Redesigning an antibody Fv against thioredoxin

The target was thioredoxin from Actinomycetes: MTTTAGTTSAVPTVTDATFAAEVLASDLPVLVDFTAAWCPPCRMIAPVLEEIAVEEAHRLRIVQLDVDSNPATQAAYGVMSMPTLLLFRGGEPVKVMVGARPKRRLLQELSEVV

The starting Fv, with heavy (HC) and light (LC) chains each numbered sequentially, was: VH: QVQLVQSGAEVKKPGESVKVSCKASGYNFKYNASHWVRQAPGQGLEWMGWIWPSIDETQYNEKFKGRVTITADKSTSTAYMELSSLRSEDTAVYYCARIDFSQAYWGQGTTVTVSS VL: DIQMTQSPSSLSASVGDRVTITCKASQNIYKGLAWYQQKPGKAPKLLISSATKLQSGVPSRFSGSGSGTDFTLTISSLQPEDFATYFCQQSMQEPLTFGQGTKVEIK

In silico complex, binder last:
Amino acid sequence: MTTTAGTTSAVPTVTDATFAAEVLASDLPVLVDFTAAWCPPCRMIAPVLEEIAVEEAHRLRIVQLDVDSNPATQAAYGVMSMPTLLLFRGGEPVKVMVGARPKRRLLQELSEVV
Amino acid sequence: QVQLVQSGAEVKKPGESVKVSCKASGYNFKYNASHWVRQAPGQGLEWMGWIWPSIDETQYNEKFKGRVTITADKSTSTAYMELSSLRSEDTAVYYCARIDFSQAYWGQGTTVTVSS
Amino acid sequence: DIQMTQSPSSLSASVGDRVTITCKASQNIYKGLAWYQQKPGKAPKLLISSATKLQSGVPSRFSGSGSGTDFTLTISSLQPEDFATYFCQQSMQEPLTFGQGTKVEIK
């Protein structure tokens, strides 16, 4: 699906090299999707995260990070299973969600802290 | 290096409680879940729960719900597991662990013996 | 809960033997499986993560295979230090669950 912003994904990829700038230094809260290519539940929630990223762009950024390619960040935050969603605010994790879940559940949990 | 150092062995009677400590070093304790796993003599491993210290969030295995409390002290990088209303079948080695999808580090274990 | 079933529960083998241990998950866990080695009186040691990824410092005679529900740990040529109990663990869903273990004994 193409947005008015062209072909750019609403959930951009971050890496070990870009994490500090894109996540820790962000003015908005950032939901980080820790994902892996071998993880079908990660692919199942990806379109849901794209929807939320567009709908909530005024108050939230959503990014993704591949744990196999980015071991430093995965290890720094002890990601124990896939998918794991970590919400960062002001450079600190403030919410953890382990495992895939439906859109309404994600929005409910995000509303508790965003 | 990553180290998890647990408190010493405990001998308890049925109905009492035990609290085991686990001091972590060599990694960022507050940003990593601390897991508790036990192993009864001659038995397999049984996950009890975890705490994520920076968020102060816990998850418990339903089997232990109501009897287990996991806490953490970020200032000392120490996790605690308290098990109440002890029974003889709670006799086990109790481990703290940092488990993530690519790495696992375990404490040395704390033997808890429950006998009358 | 995801049940993890190992086979066999024990086996006897000689130094140099090829040893195969299987682990079956009660539902699809993709590649979310770890293998551990445990010696008496010691904490478990992680050998393999993500079903196939050998941990640093673990000898190459250890290998893991499988995905979905059926997983295998293989020791290509058993050494004296490999006599231990081995168990699998899934981390795709809480509670984290472990196989019951496979004791590898000297023949």

All structures and binding effects here came from a prediction model, not from lab measurements.

1. The first mutant, HC W50->V/HC S102->W/LC K31->Y, was predicted to be neutral. HC W102 kept serine's hydrogen bond to target Q74 and added packing there, but LC Y31 only grazed target W38. HC V50 let go of target M80, which LC L96 picked up. Gains and losses may have cancelled, and the starting design remained the current lead.

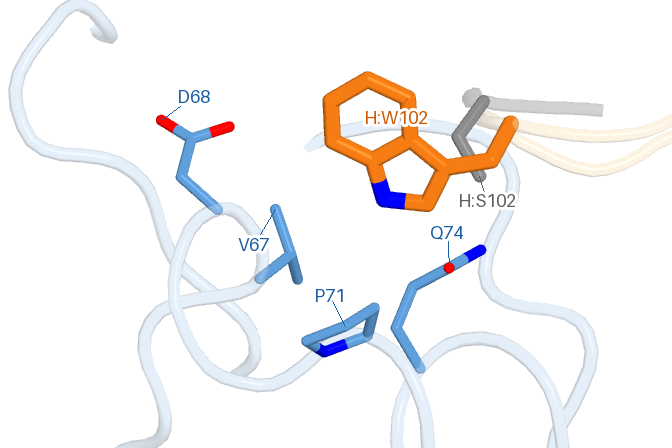
HC S102->W near target Q74, with the old side chain gray, the new one orange and target residues blue. Throughout, dashed lines are the polar contacts of just the one model drawn; the text counts only contacts that most of the models share.

2. HC R98->P/HC F101->Y/LC G32->V came out far behind in the prediction. HC R98 had hydrogen-bonded to the target A75 backbone, HC F101 had nestled among target V67, Q74, M80 and M82, and LC G32 had just brushed target W38. The model could not place the mutant reliably, so the cause stayed unclear.

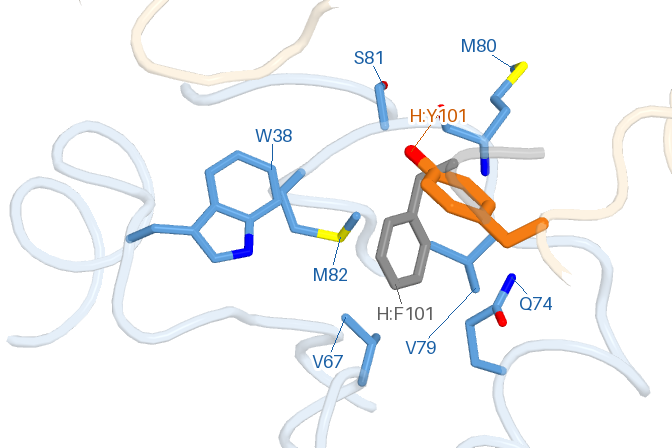
HC F101->Y overlaid on the lead's pose, among target W38, V67, M80 and M82.

3. For HC W52->P/HC I55->D/LC K31->I, the predicted effect was strongly negative. HC W52 and I55 had covered target L86 and the P93 to V96 strand, while LC K31 had leaned on target W38. No dependable complex emerged, though losing an aromatic ring and adding a charge plausibly suited that largely nonpolar strand poorly.

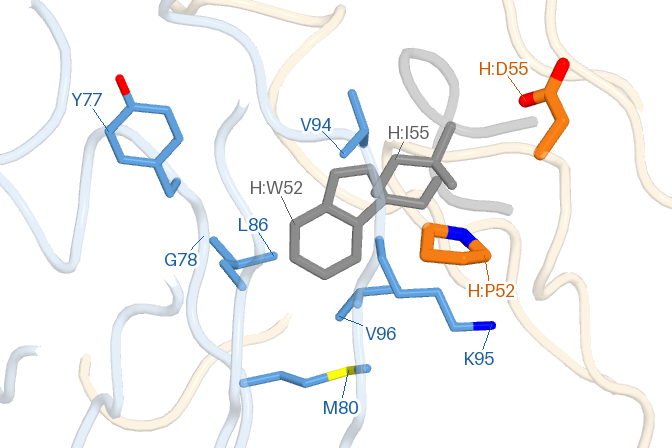
HC W52->P/HC I55->D on the lead's pose, beside target L86, V94, K95 and V96.

4. HC I55->K/LC M92->Q was much less likely to bind, by the model. Both swaps replaced hydrophobic side chains, one on the target's P93 to V96 strand and one on its W38. The new HC lysine might have been repelled by target K95, but the pose was too uncertain to tell.

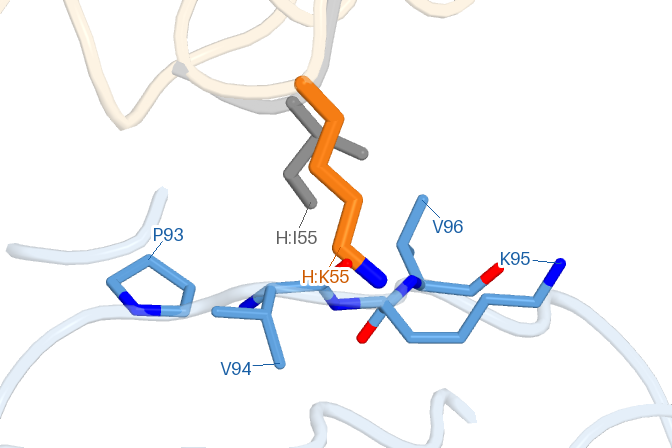
HC I55->K superimposed on the lead's pose, along target P93 to V96.

5. On its own, HC F101->Y was predicted to be highly beneficial. The ring kept its contacts with target V67, Q74, M80 and M82, and the backbone still paired with target V79. Tyrosine added hydrogen bonds to target W38 and D68, suggesting a greasy pocket with a polar rim that a hydroxyl could satisfy. This became the current lead, and it cast suspicion on the other two swaps in mutant 2.

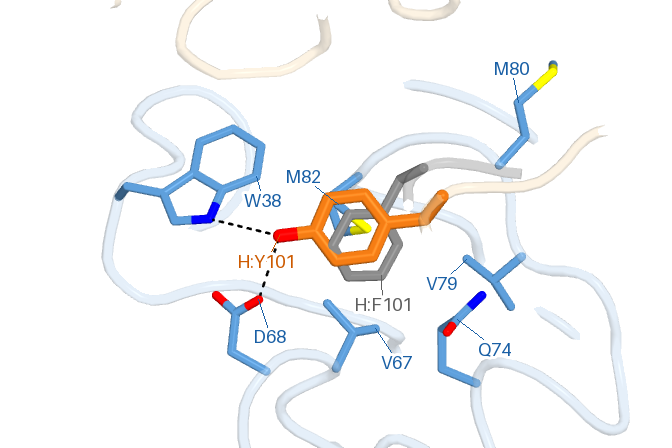
HC F101->Y with target W38, V67, D68, M80 and M82.

6. HC Y101->D was predicted to destabilize the complex severely. No reliable pose was found. Aspartate probably left the pocket unfilled while bringing a negative charge toward target D68.

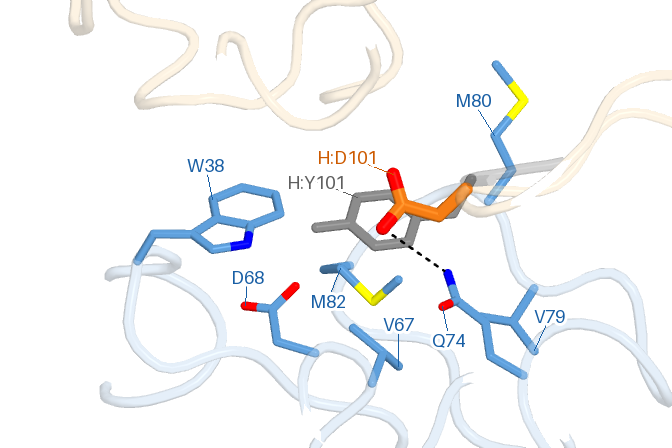
HC Y101->D with target W38, D68, M80 and M82.

7. The prediction put HC Y31->E/HC D100->E/LC S91->T far behind. HC E31 still touched target Y77 and P93, but sat close to target E92, making charge repulsion the likeliest problem. HC E100 preserved aspartate's contacts, while LC T91 traded packing against target M80 for a backbone hydrogen bond to target S81.

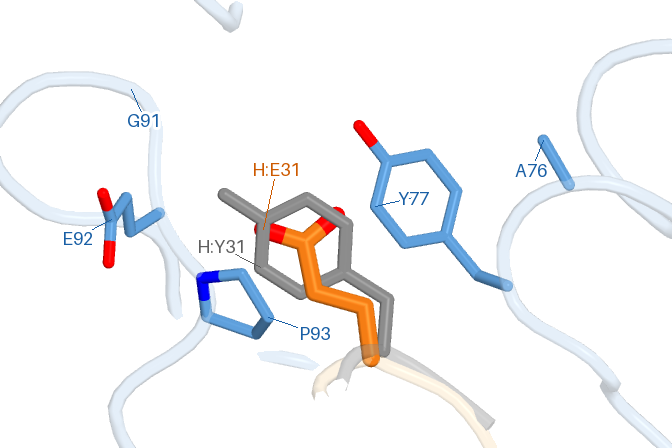
HC Y31->E near target Y77, E92 and P93.

8. HC I55->T/LC L96->I had a positive predicted effect and became the current lead. HC T55 stayed against target V94 and K95 but released V96, and LC I96 met target M80 as leucine had. Meanwhile HC S54 gained a hydrogen bond to the target P93 backbone, and HC E57 a salt bridge to target K95. The smaller threonine may have let its loop settle onto the strand, although neither swap was tested alone.

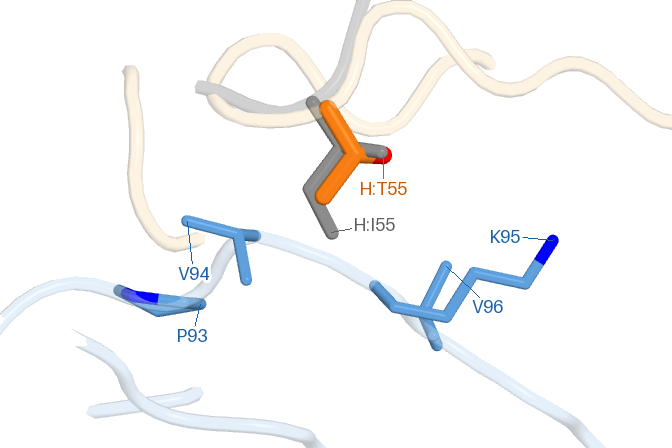
HC I55->T along target P93 to V96.

9. HC R98->T/HC Y101->N/LC S91->K was predicted to be highly deleterious. It removed the arginine that had bonded to target A75 and the pocket-filling ring, and put a charge where LC S91 had touched target M80. Any of these could have hurt, and the model offered no trustworthy pose to separate them.

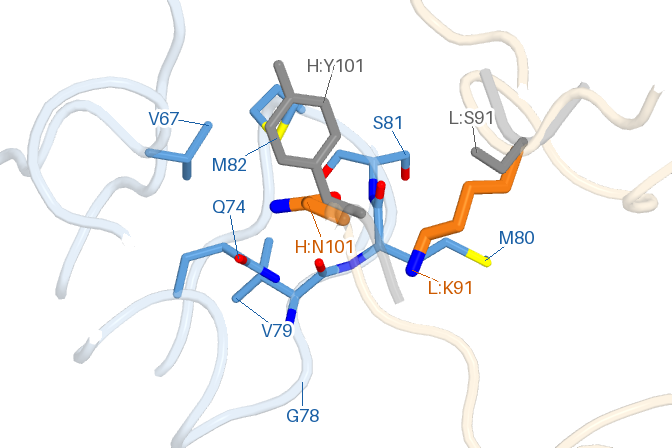
HC Y101->N/LC S91->K overlaid on the lead's pose, around target M80, S81 and M82.

10. With HC Y31->K/HC S54->Q, the Fv was less likely to bind, by the model. HC K31 formed a salt bridge with target E92, but HC K30 lost its own, so the pairing merely moved. HC Q54 rested on target P93 without serine's hydrogen bond, and HC T55 slipped off target K95. Those losses may explain the setback.

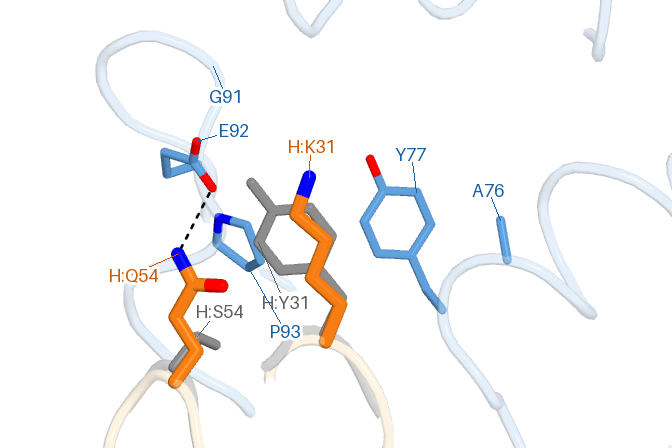
HC Y31->K/HC S54->Q beside target Y77, E92 and P93.

11. A large negative effect was predicted for HC R98->W/HC Y101->E. The binding geometry was left unresolved. As in mutant 6, an acid seemed a poor substitute for the ring next to target D68, though losing the arginine's bond to target A75 could also have mattered.

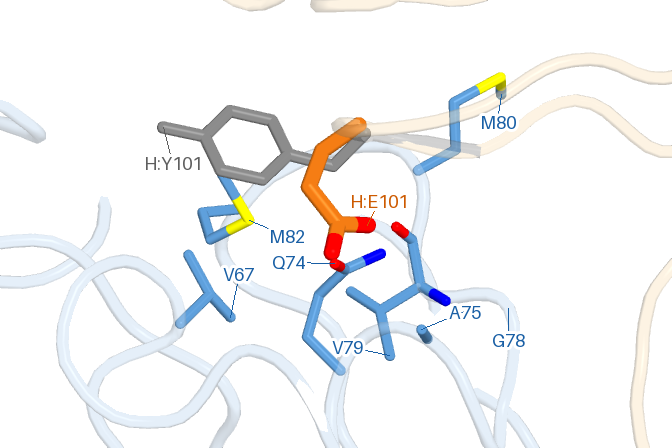
HC Y101->E on the lead's pose, among target V67, Q74, M80 and M82.

12. The single swap HC D100->F was predicted to be deleterious. Phenylalanine lay against target A75 and G78 but could not replace aspartate's hydrogen bond to target Q74. HC S54 also lost its bond to target P93. The extra nonpolar contact apparently did not cover these costs.

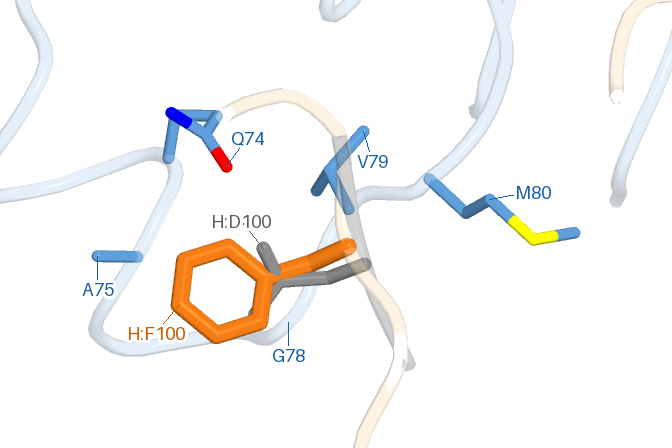
HC D100->F near target Q74, A75 and G78.

13. HC Y31->S/HC W52->F came out ahead in the prediction and took over as the current lead. HC S31 still reached target Y77 and P93, though no longer E92. HC F52 held on to target L86 and V96 and added P93, while HC I99 gained contact with target M80. Trimming two bulky residues may together have allowed a closer fit.

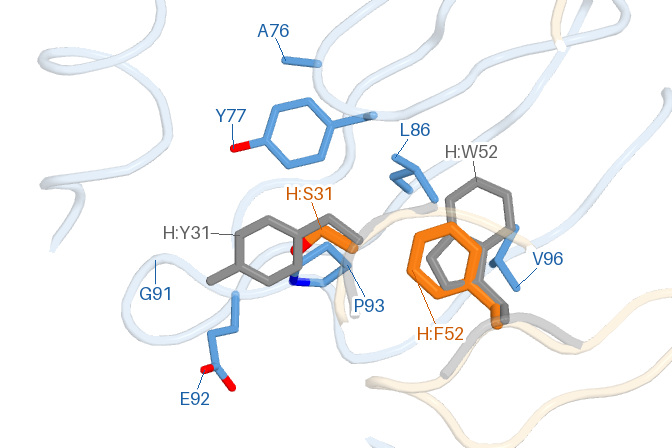
HC Y31->S/HC W52->F with target Y77, L86, P93 and V96.

14. LC M92->L left predicted binding essentially unchanged and was not kept. Methionine had rested on target W38, whereas leucine only skimmed target S81, so that particular W38 contact seemed dispensable.

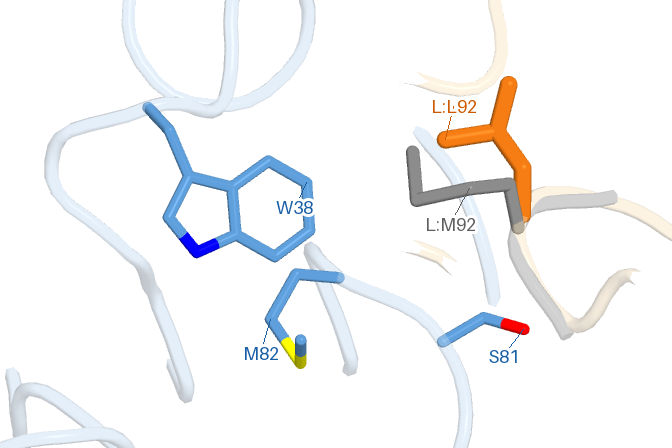
LC M92->L near target W38, S81 and M82.

15. HC S54->N/HC D100->S was predicted to destabilize the complex. Both new residues kept the old hydrogen bonds, to target P93 and Q74 respectively, so their own contacts did not explain the drop. It may have been indirect: HC T55 left target K95, and HC Q103 lost a bond to the target A75 backbone.

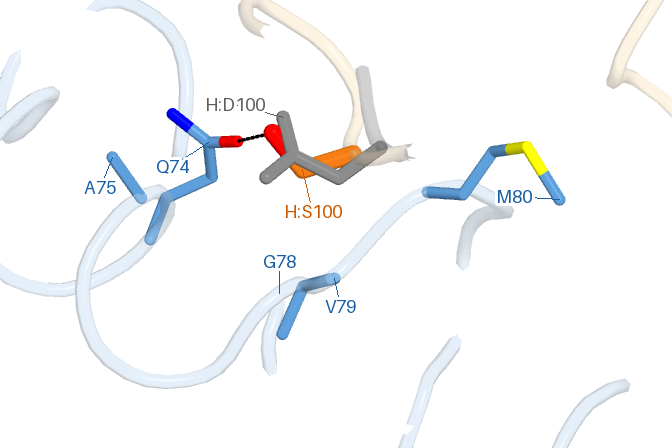
HC D100->S beside target Q74, A75 and G78.

16. HC K30->R/HC A33->F/HC I99->L was predicted to stabilize the complex, making it the current lead. HC A33 had made no lasting contact, but phenylalanine reached target G78, V96 and V98. HC R30 preserved the salt bridge to target E92, and HC L99 the packing against target M80. Filling unused space plausibly outweighed the loss of HC H35 and Q103 contacts, though no swap was isolated.

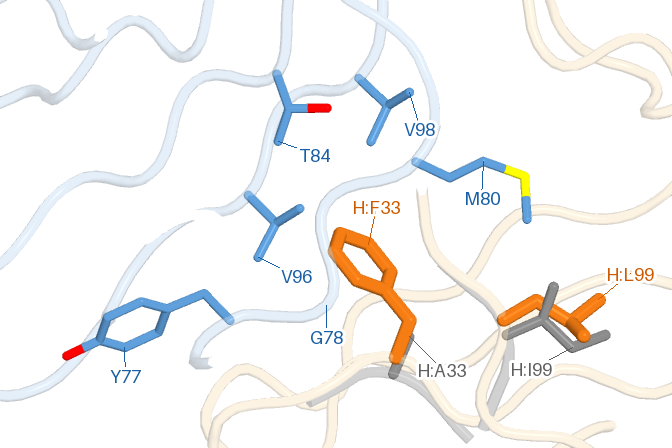
HC A33->F/HC I99->L with target G78, M80, V96 and V98.

17. HC D100->S/HC S102->T/LC K53->T came out level in the prediction, so the current lead stood. HC T102 kept a hydrogen bond to target Q74, but HC S100 made none, and LC T53 gave up a salt bridge to target D68. The contacts did not reveal why these losses cost so little.

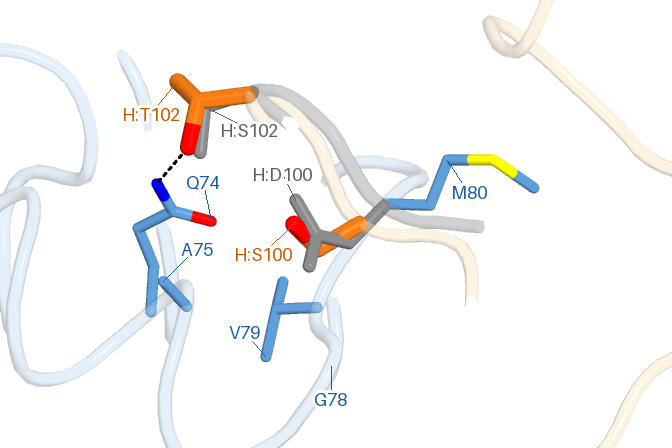
HC D100->S/HC S102->T near target Q74, G78 and V79.

The best design overall was mutant 16, predicted to be far more likely to bind than the starting Fv. It carried HC K30->R/Y31->S/A33->F/W52->F/I55->T/I99->L/F101->Y and LC L96->I.

Its sequence was: VH: QVQLVQSGAEVKKPGESVKVSCKASGYNFRSNFSHWVRQAPGQGLEWMGWIFPSTDETQYNEKFKGRVTITADKSTSTAYMELSSLRSEDTAVYYCARLDYSQAYWGQGTTVTVSS VL: DIQMTQSPSSLSASVGDRVTITCKASQNIYKGLAWYQQKPGKAPKLLISSATKLQSGVPSRFSGSGSGTDFTLTISSLQPEDFATYFCQQSMQEPITFGQGTKVEIK

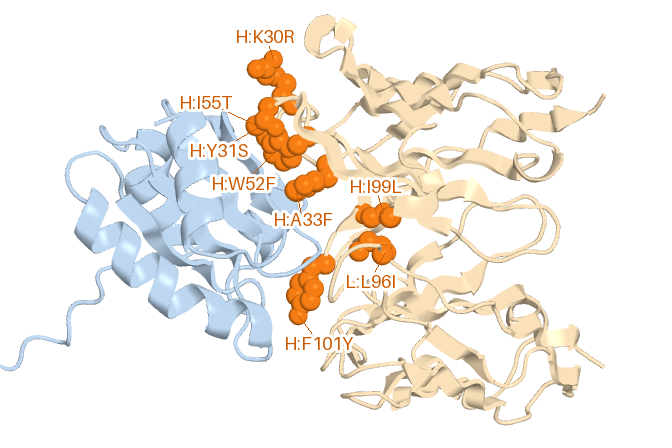
The final complex, with the target pale blue, the binder pale orange and side chains changed from the start as orange spheres.

Above all, the predictions favored tyrosine at HC 101, with its ring against target V67, M80 and M82 and its hydroxyl bonding to target W38 and D68. HC L99 and LC I96 supplied aliphatic packing around target M80, while polar HC R98, D100 and S102 bonded to target A75 and Q74.

Across the target's strands, the favored combinations placed phenylalanines at HC 33 and 52 over target V96, with small hydroxyl-bearing residues at HC 31, 54 and 55. HC R30 and E57 complemented the charges of target E92 and K95. Most of these preferences rested on grouped swaps and were less certain.

The predictions argued against aspartate at HC 101 and phenylalanine at HC 100, each tested alone. Mutants also fell behind whenever they removed the HC 101 ring, replaced HC R98, enlarged HC S54 or LC S91, or put either charge at HC 31 or 55, although companion swaps may have shared the blame.